A binder for this bacterial nucleotidyltransferase domain-containing protein faces a mixed surface, where aromatic and aliphatic side chains lie next to acidic ones, mostly along helices. The chemical problem is to cover the oily groups without burying a charge that has no partner. All structures and binding effects described here come from computation, and none has been measured.

Target sequence: MSHKKDEIISLLKDFFQVRGDSYQIDMAFLYGSQAGGYPRGDSDVDVAVLFLPNQENEDVIFKRVTEISLSLSGILGKDVNLLVLDRDFKRPMLQYNAIVLGIPVFIRGFDSYIGLYLEALYQMEDFSLFGIEWQLTISERRLKGDFNG

Starting minibinder: MKIKKLKKDISKEELEELIDEVFEEYEKLLDKFSGSSSEKTKKQKRILKKFLKQIKPFFLQILKNFDSEDRFEIIIILHKKTKEFLKSFNKKQ

Predicted complex (target, then binder):
């Protein structure tokens, strides 16, 4: 179990280290069941990416998403679902799940990563008390295992 | 600054102490920016102090995601961004 998770993380890190610049990727995360540690054997791999700021049209972005998804599926031998993150946080709960609860597998610069991490926290505080309670409960379980002081 | 205390092989306990000291600085900064006695300013200060207590465990979570050699840069950035947020939040009110 942990070897398969560690192998997925390693393969993702290797892919983005080699291909991140050509796809202009700012950061990438493993999230969902594979990140949570309870995947079924046939579980999809949920990957989130944020592209560098640009004005590229939707066709270019769609082509990148398709190529990344197919390449990763071939590498992992599993179906890959690619989530494209956005800096406007149009889907704050989903982006929280990727950025805060997920596992970073590629970070181009820590300044951008930490900025979005803090923004994800601020968005959850600003938008919903019941949504914030749900995410805090999940975070408390992770924090009790990792750094209870 | 407290960054000089950060070593590559800092213990978990030492890291927690450093983060405690950093968050004490944030609370002092809030006291300076909200020197006014207005009820609006007092309410904003309470909200920001609560938020600081909520995000403190996430600083440790962020640091655990990376190797010790990256933690030095990460703490500098975390500190800078948190101070900028606190200043901009107070200014926008």
């Amino acid at each position: 179990m942990s070897h398969k998770k560690d192998e997925i993380i390693s393969l993702l890190k290797d892919f983005f280290q080699v291909r991140g610049d050509s796809y202009q990727i700012d950061m990438a995360f493993l999230y969902g069941s594979q990140a949570g540690g309870y995947p079924r054997g046939d579980s999809d791999v949920d990957v989130a990416v944020l592209f560098l700021p640009n004005q590229e049209n939707e066709d270019v972005i769609f082509k990148r998403v398709t190529e990344i998804s197919l390449s990763l599926s071939g590498i992992l031998g599993k179906d890959v679902n690619l989530l494209v993150l956005d800096r406007d946080f149009k889907r704050p709960m989903l982006q929280y799940n990727a950025i805060v609860l997920g596992i970073p597998v590629f970070i181009r610069g820590f300044d951008s990563y930490i900025g979005l991490y803090l923004e994800a926290l601020y968005q959850m505080e600003d938008f919903s008390l019941f949504g914030i309670e749900w995410q805090l409960t999940i975070s408390e379980r992770r924090l009790k295992g990792d750094f209870n002081g | 600054m407290k960054i000089k205390k950060l070593k590559k092989d800092i213990s978990k306990e030492e890291l927690e102490e450093l983060i405690d000291e950093v968050f004490e600085e944030y609370e002092k900064l809030l006291d300076k920016f909200s020197g006014s006695s207005s009820e609006k300013t007092k309410k904003q200060k309470r909200i920001l102090k609560k938020f600081l207590k909520q995000i403190k465990p996430f600083f440790l979570q962020i640091l655990k995601n990376f190797d010790s050699e990256d933690r030095f840069e990460i703490i500098i950035i975390l500190h800078k961004k948190t101070k900028e947020f606190l200043k901009s939040f107070n200014k926008k009110q």

The binder has 93 residues, and every higher number below belongs to the target. At the start, binder helix 3 lies against V100, P104, Y117 and L121, while helix 4 covers F110, D111 and I114. Between them, F66 reaches from a loop to P104, I107, F110 and Y113. Each trial modifies the parent, meaning the best design so far.

Trial 1 combines L60I, E73R and L78P. In helix 3, L60 has no lasting contact with the target; in helix 4, E73 rests on F110 and L78 on I114. The variant shows a large loss of predicted affinity, and no reliable binding arrangement emerges. Proline can disrupt a helix and arginine reverses the charge at 73, but these effects cannot be separated here.

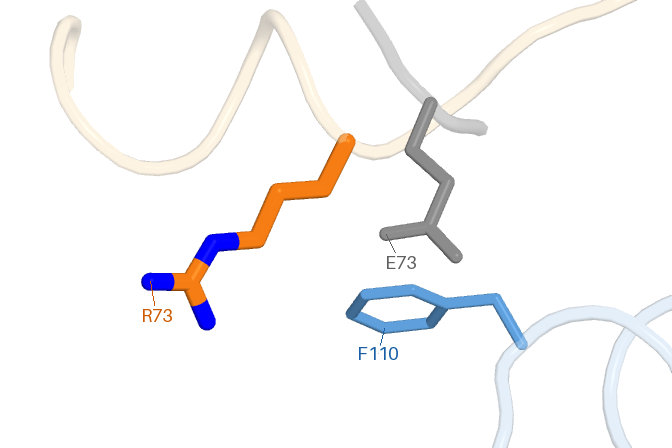
E73R beside target F110, with the variant laid onto the parent's pose, the old side chain in gray, the new one in orange and the target in blue. Here and below, any dashes link polar atoms that lie close in one sampled model; the discussion ignores those that don't recur across predictions.

Trial 2 makes F58E in helix 3, where the phenylalanine lies against V100, Y117 and L121. The computed binding call is a gain. E58 still touches Y117 and L121, adding a hydrogen bond to Y117 and a salt bridge with R141. The binder shifts, bringing K50 to E125, I55 to L118 and F89 to Y122, while Q61 loses its hydrogen bond to the V100 backbone and I74 leaves I114. Glutamate probably suits this spot because its carbon stem can meet nonpolar surface while its tip finds polar partners. F58E becomes the parent.

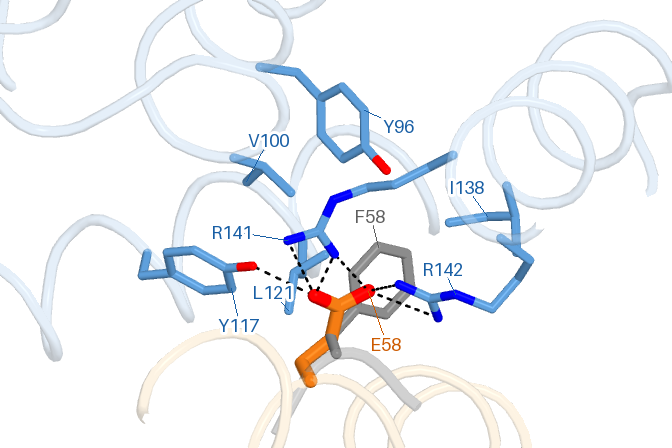
F58E among target residues including V100, Y117, L121 and R141.

Trial 3 brings together N65Y at the end of helix 3 with I74L and F85K in helix 4. The original residues touch P104, F110 and Y122, respectively. The predicted change in binding is a decrease. Y65 adds I103, L74 adds Y113 and I114, and K85 stays on Y122. The binder moves, making new nonpolar contacts elsewhere but losing the K50 contact with E125 and the hydrogen bond from E58 to Y117. Those losses may outweigh the extra packing, though no single substitution can be blamed.

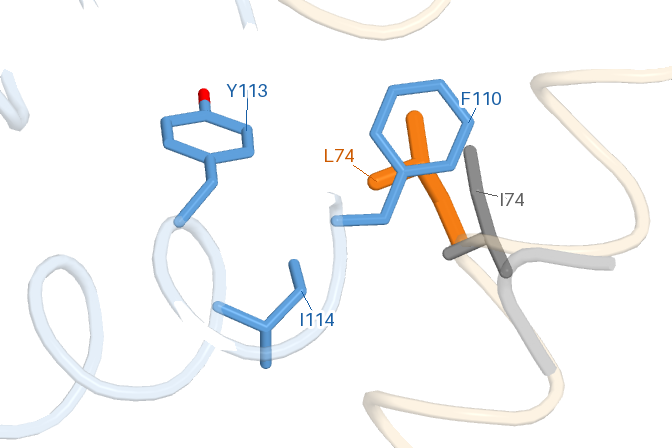
I74L with target F110, Y113 and I114.

Trial 4 tests F89L, near the end of helix 4, where the ring meets Y122. The substitution is predicted to reduce affinity sharply, and the complex has no dependable geometry. Leucine is hydrophobic too, so the result suggests that the size or flat face of phenylalanine matters against this tyrosine.

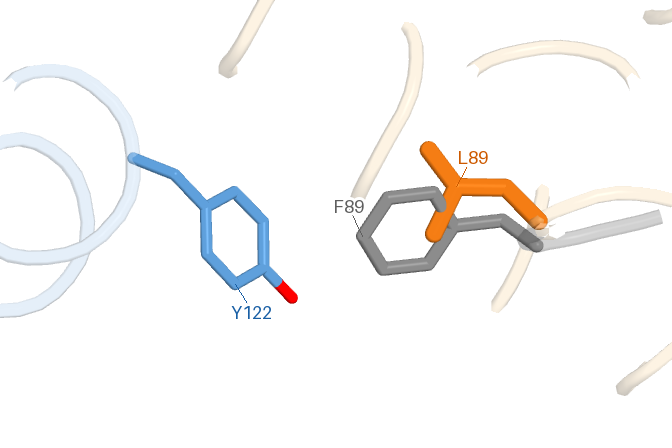
F89L next to target Y122.

Trial 5 applies R46Q, L48T and F51Y, all in helix 3. R46 has no regular target partner, L48 grazes Y122, and F51 sits against L121 and Y122. Contact with the target should weaken greatly, according to the prediction, which leaves the binder's placement uncertain. Two new hydroxyl groups near a hydrophobic patch could be costly to bury, although neither is tested alone.

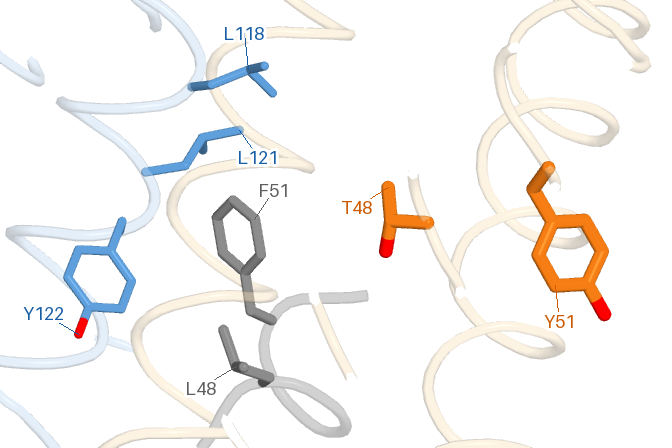
F51Y and L48T laid onto the parent's pose, with target L118, L121 and Y122.

Trial 6 makes P57K, replacing a helix 3 proline that only brushes R142. Predicted affinity falls. K57 finds no consistent partner and the binder slides: F51 gains F127, I74 gains I114 and L78 gains L118, but K50 leaves E125, and both F51 and I55 leave L121. Proline may give helix 3 a useful shape, or lysine may be unwelcome near the target's arginines.

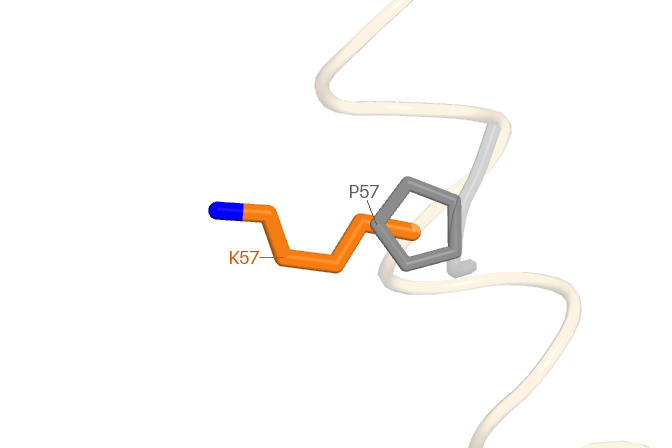
P57K with the parent laid onto the variant's pose and no target residue close enough to draw.

Trial 7 is E73L alone, at the helix 4 position that leans on F110. The computed call is a heavy loss, with no trustworthy model of the bound state. Leucine looks like a natural partner for an aromatic ring, so the contact with F110 does not explain this result.

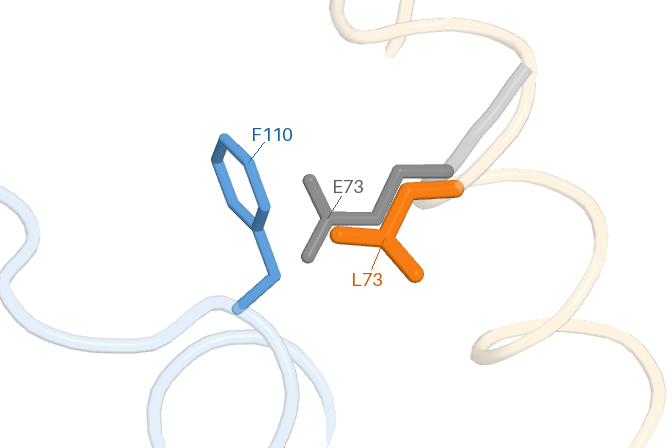
E73L beside target F110.

Trial 8 combines E58Q, Q61R and K81R. In helix 3, E58 engages Y117, L121 and R141, and Q61 also touches R141; in helix 4, K81 lies against D111 and I114. The predicted change is a steep decrease in binding, and the binder has no well-defined position. Removing a negative charge and adding a positive one beside R141 could turn attraction into repulsion, though K81R may also contribute.

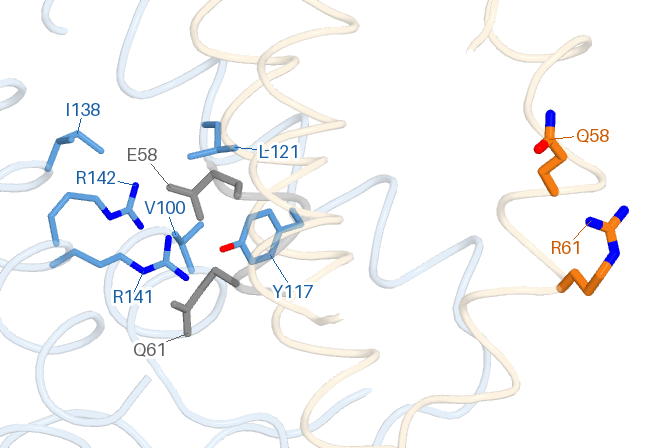
E58Q and Q61R laid onto the parent's pose, with target residues including Y117, L121 and R141.

Trial 9 returns to the glutamate on F110 with E73M. This is a strongly affinity-reducing change in the prediction, and no clear docking arrangement results. Methionine is flexible and unbranched, which argues against leucine's branching being the whole problem in trial 7.

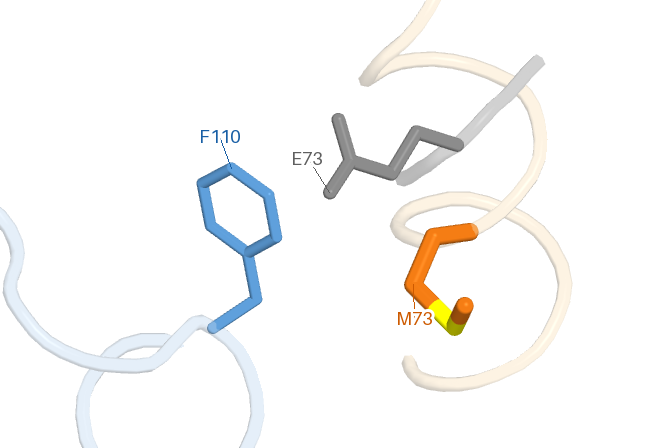
E73M against target F110.

Trial 10 introduces Q54P within helix 3, where glutamine lightly touches E125 and W134. The association is expected to weaken severely, and the bound geometry is unresolved. With so little direct contact at stake, the likely cause is the backbone: proline lacks the amide hydrogen that a helix needs, and P57 is already just one turn away.

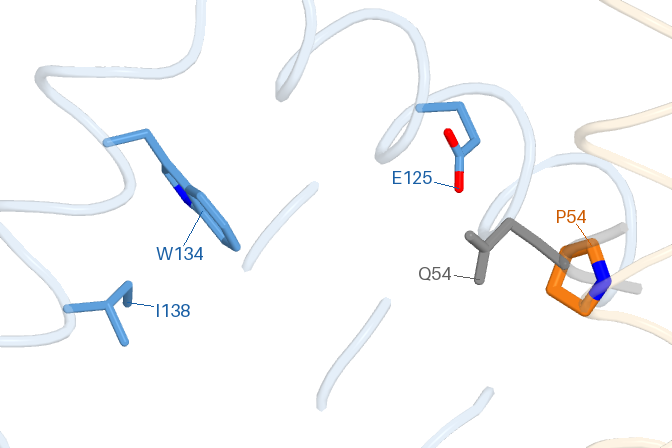
Q54P near target E125, W134 and I138.

Trial 11 makes K50N in helix 3, where lysine rests against E125. The variant loses predicted affinity. N50 only just reaches E125, suggesting that a short, neutral side chain offers too little length or charge for this acidic part of the target.

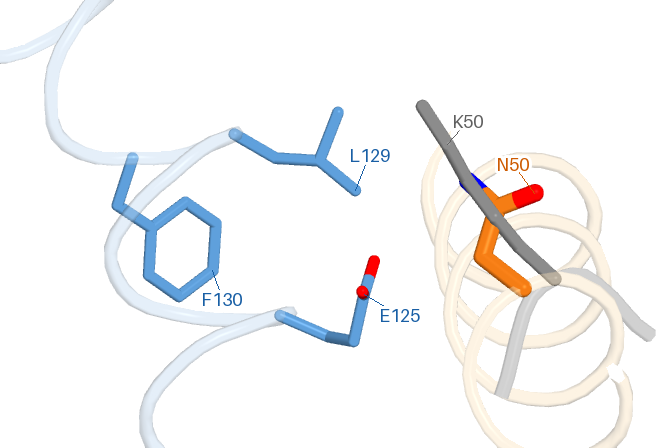
K50N with target E125, L129 and F130.

Trial 12 joins K50R with I74L and F85K, changing the residues that touch E125, F110 and Y122. The computed binding call is a large loss, and the new contacts cannot be assigned reliably. I74L and F85K also appear in trial 3, which casts suspicion on that pair without separating them or revealing the effect of K50R.

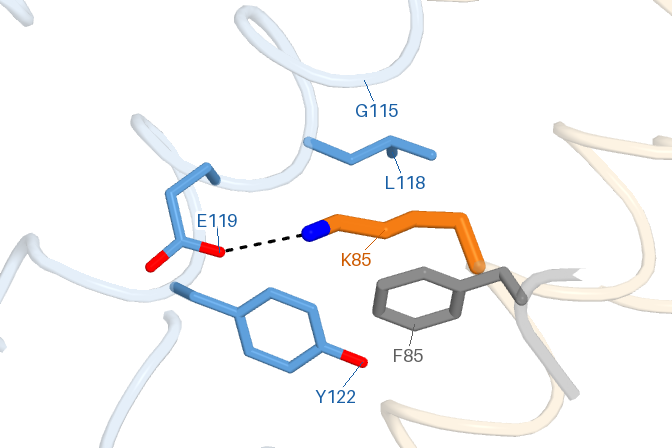
F85K among target G115, L118, E119 and Y122.

Trial 13 applies D70F, I74M and F89Y along helix 4. D70 and I74 both contact F110, and F89 contacts Y122. Predicted binding decreases greatly, with no convincing placement of the binder. Larger side chains might crowd F110, or the added hydroxyl might fit poorly at Y122; the combination leaves both possibilities open.

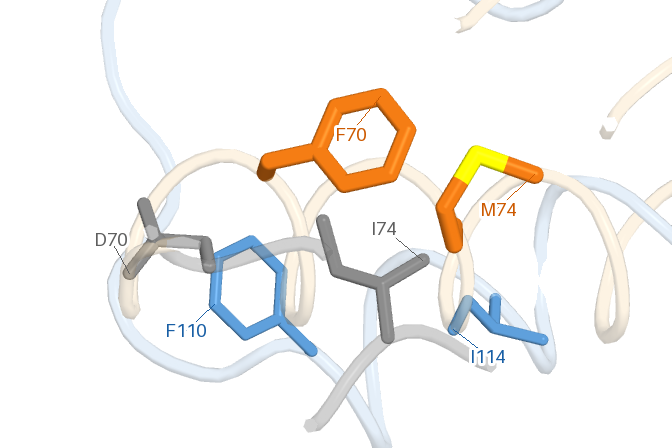
I74M and D70F laid onto the parent's pose, with target F110 and I114.

Trial 14 tests E73F, offering an aromatic ring in place of the glutamate that touches F110. The substitution is predicted to cut affinity drastically, again without a settled complex. Three different hydrophobic residues have now fared poorly here, as has the variant containing arginine. All remove the carboxylate, which may support the binder's own structure or its overall electrostatics, although the contacts show no such role.

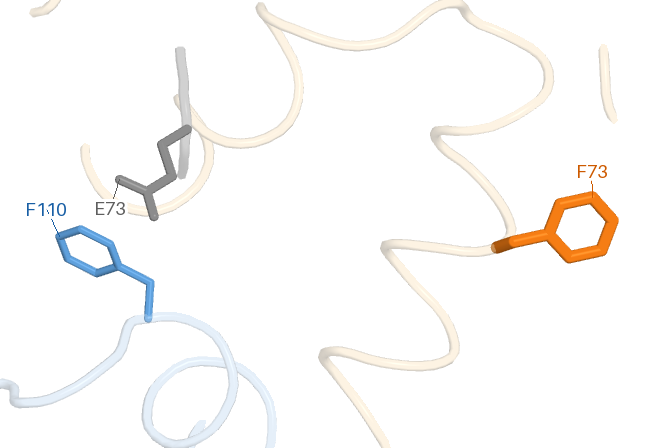
E73F laid onto the parent's pose beside target F110.

Trial 15 combines K50R, F66L and D70E. K50 touches E125, the loop residue F66 spans P104, I107, F110 and Y113, and D70 adjoins F110. Binding should weaken substantially in the prediction, which yields no credible arrangement of the two chains. A leucine may underfill the space occupied by the F66 ring, but its effect is not isolated.

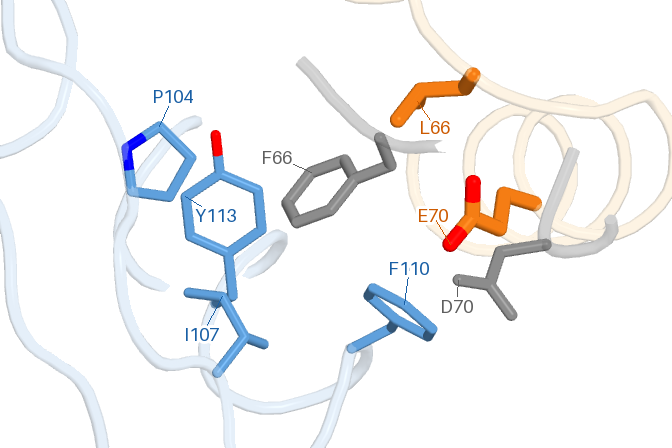
F66L and D70E laid onto the parent's pose, with target P104, I107, F110 and Y113.

Trial 16 applies K5R, K50R and I55T. K5 in helix 1 makes no sustained target contact; in helix 3, K50 touches E125 and I55 touches L118 and L121. Predicted affinity rises. R50 forms a salt bridge with E125 and extends to L129, T55 keeps L121 but releases L118, and R5 remains without a partner. Nearby, Q44 gains a hydrogen bond to Y122, and I47 settles against Y122 and E125.

Arginine's reach and charge plausibly help, but the credit belongs to the three substitutions together. Since K50R is also present in trials 12 and 15, its value may depend on the accompanying changes. This variant becomes the parent.

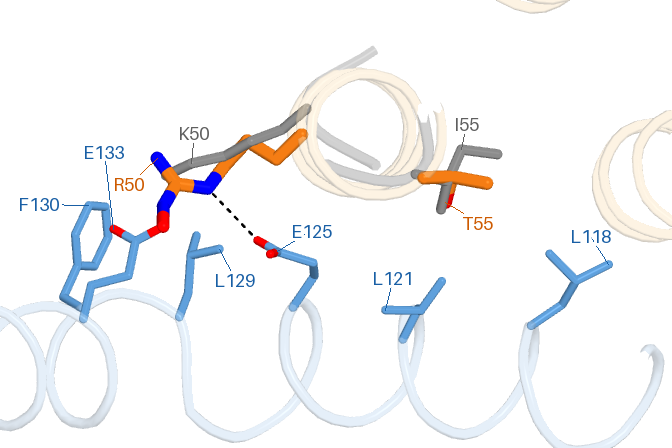
K50R and I55T with target residues including L118, L121, E125 and L129.

The best design overall is that of trial 16, carrying K5R, K50R, I55T and F58E. It is predicted to bind far better than the starting design, and its interface is modelled with confidence. E58 retains its hydrogen bond to Y117, although the salt bridge with R141 is not among the final contacts.

Final sequence: MKIKRLKKDISKEELEELIDEVFEEYEKLLDKFSGSSSEKTKKQKRILKRFLKQTKPEFLQILKNFDSEDRFEIIIILHKKTKEFLKSFNKKQ

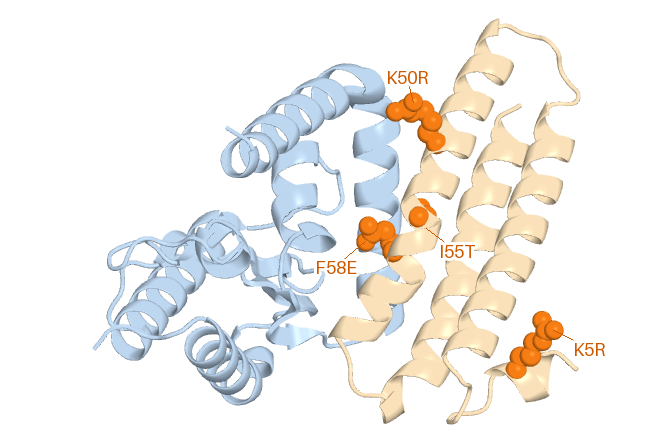
The whole final complex, with the target in pale blue, the binder in pale orange and the side chains that differ from the start as orange spheres.

For this target, the predictions favor a largely hydrophobic contact surface with a few well-placed polar groups. At one end, binder F66 covers P104, I107, F110 and Y113, while I74, I77 and L78 supply aliphatic packing across F110 and I114. At the other, F51, F85 and F89 surround Y122 with aromatic rings, with the most direct evidence for phenylalanine at 89. The favored polar residues are glutamate at 58 for Y117, a long, positively charged side chain at 50 for E125, and glutamate at 73 beside F110.

The predictions discourage hydrophobic replacements at 73, leucine at 89, asparagine at 50, a new proline at 54 and lysine in place of the existing P57. More tentatively, because the evidence comes from combined substitutions, they argue against adding positive charge near R141 or giving up the rings at 66 and 85.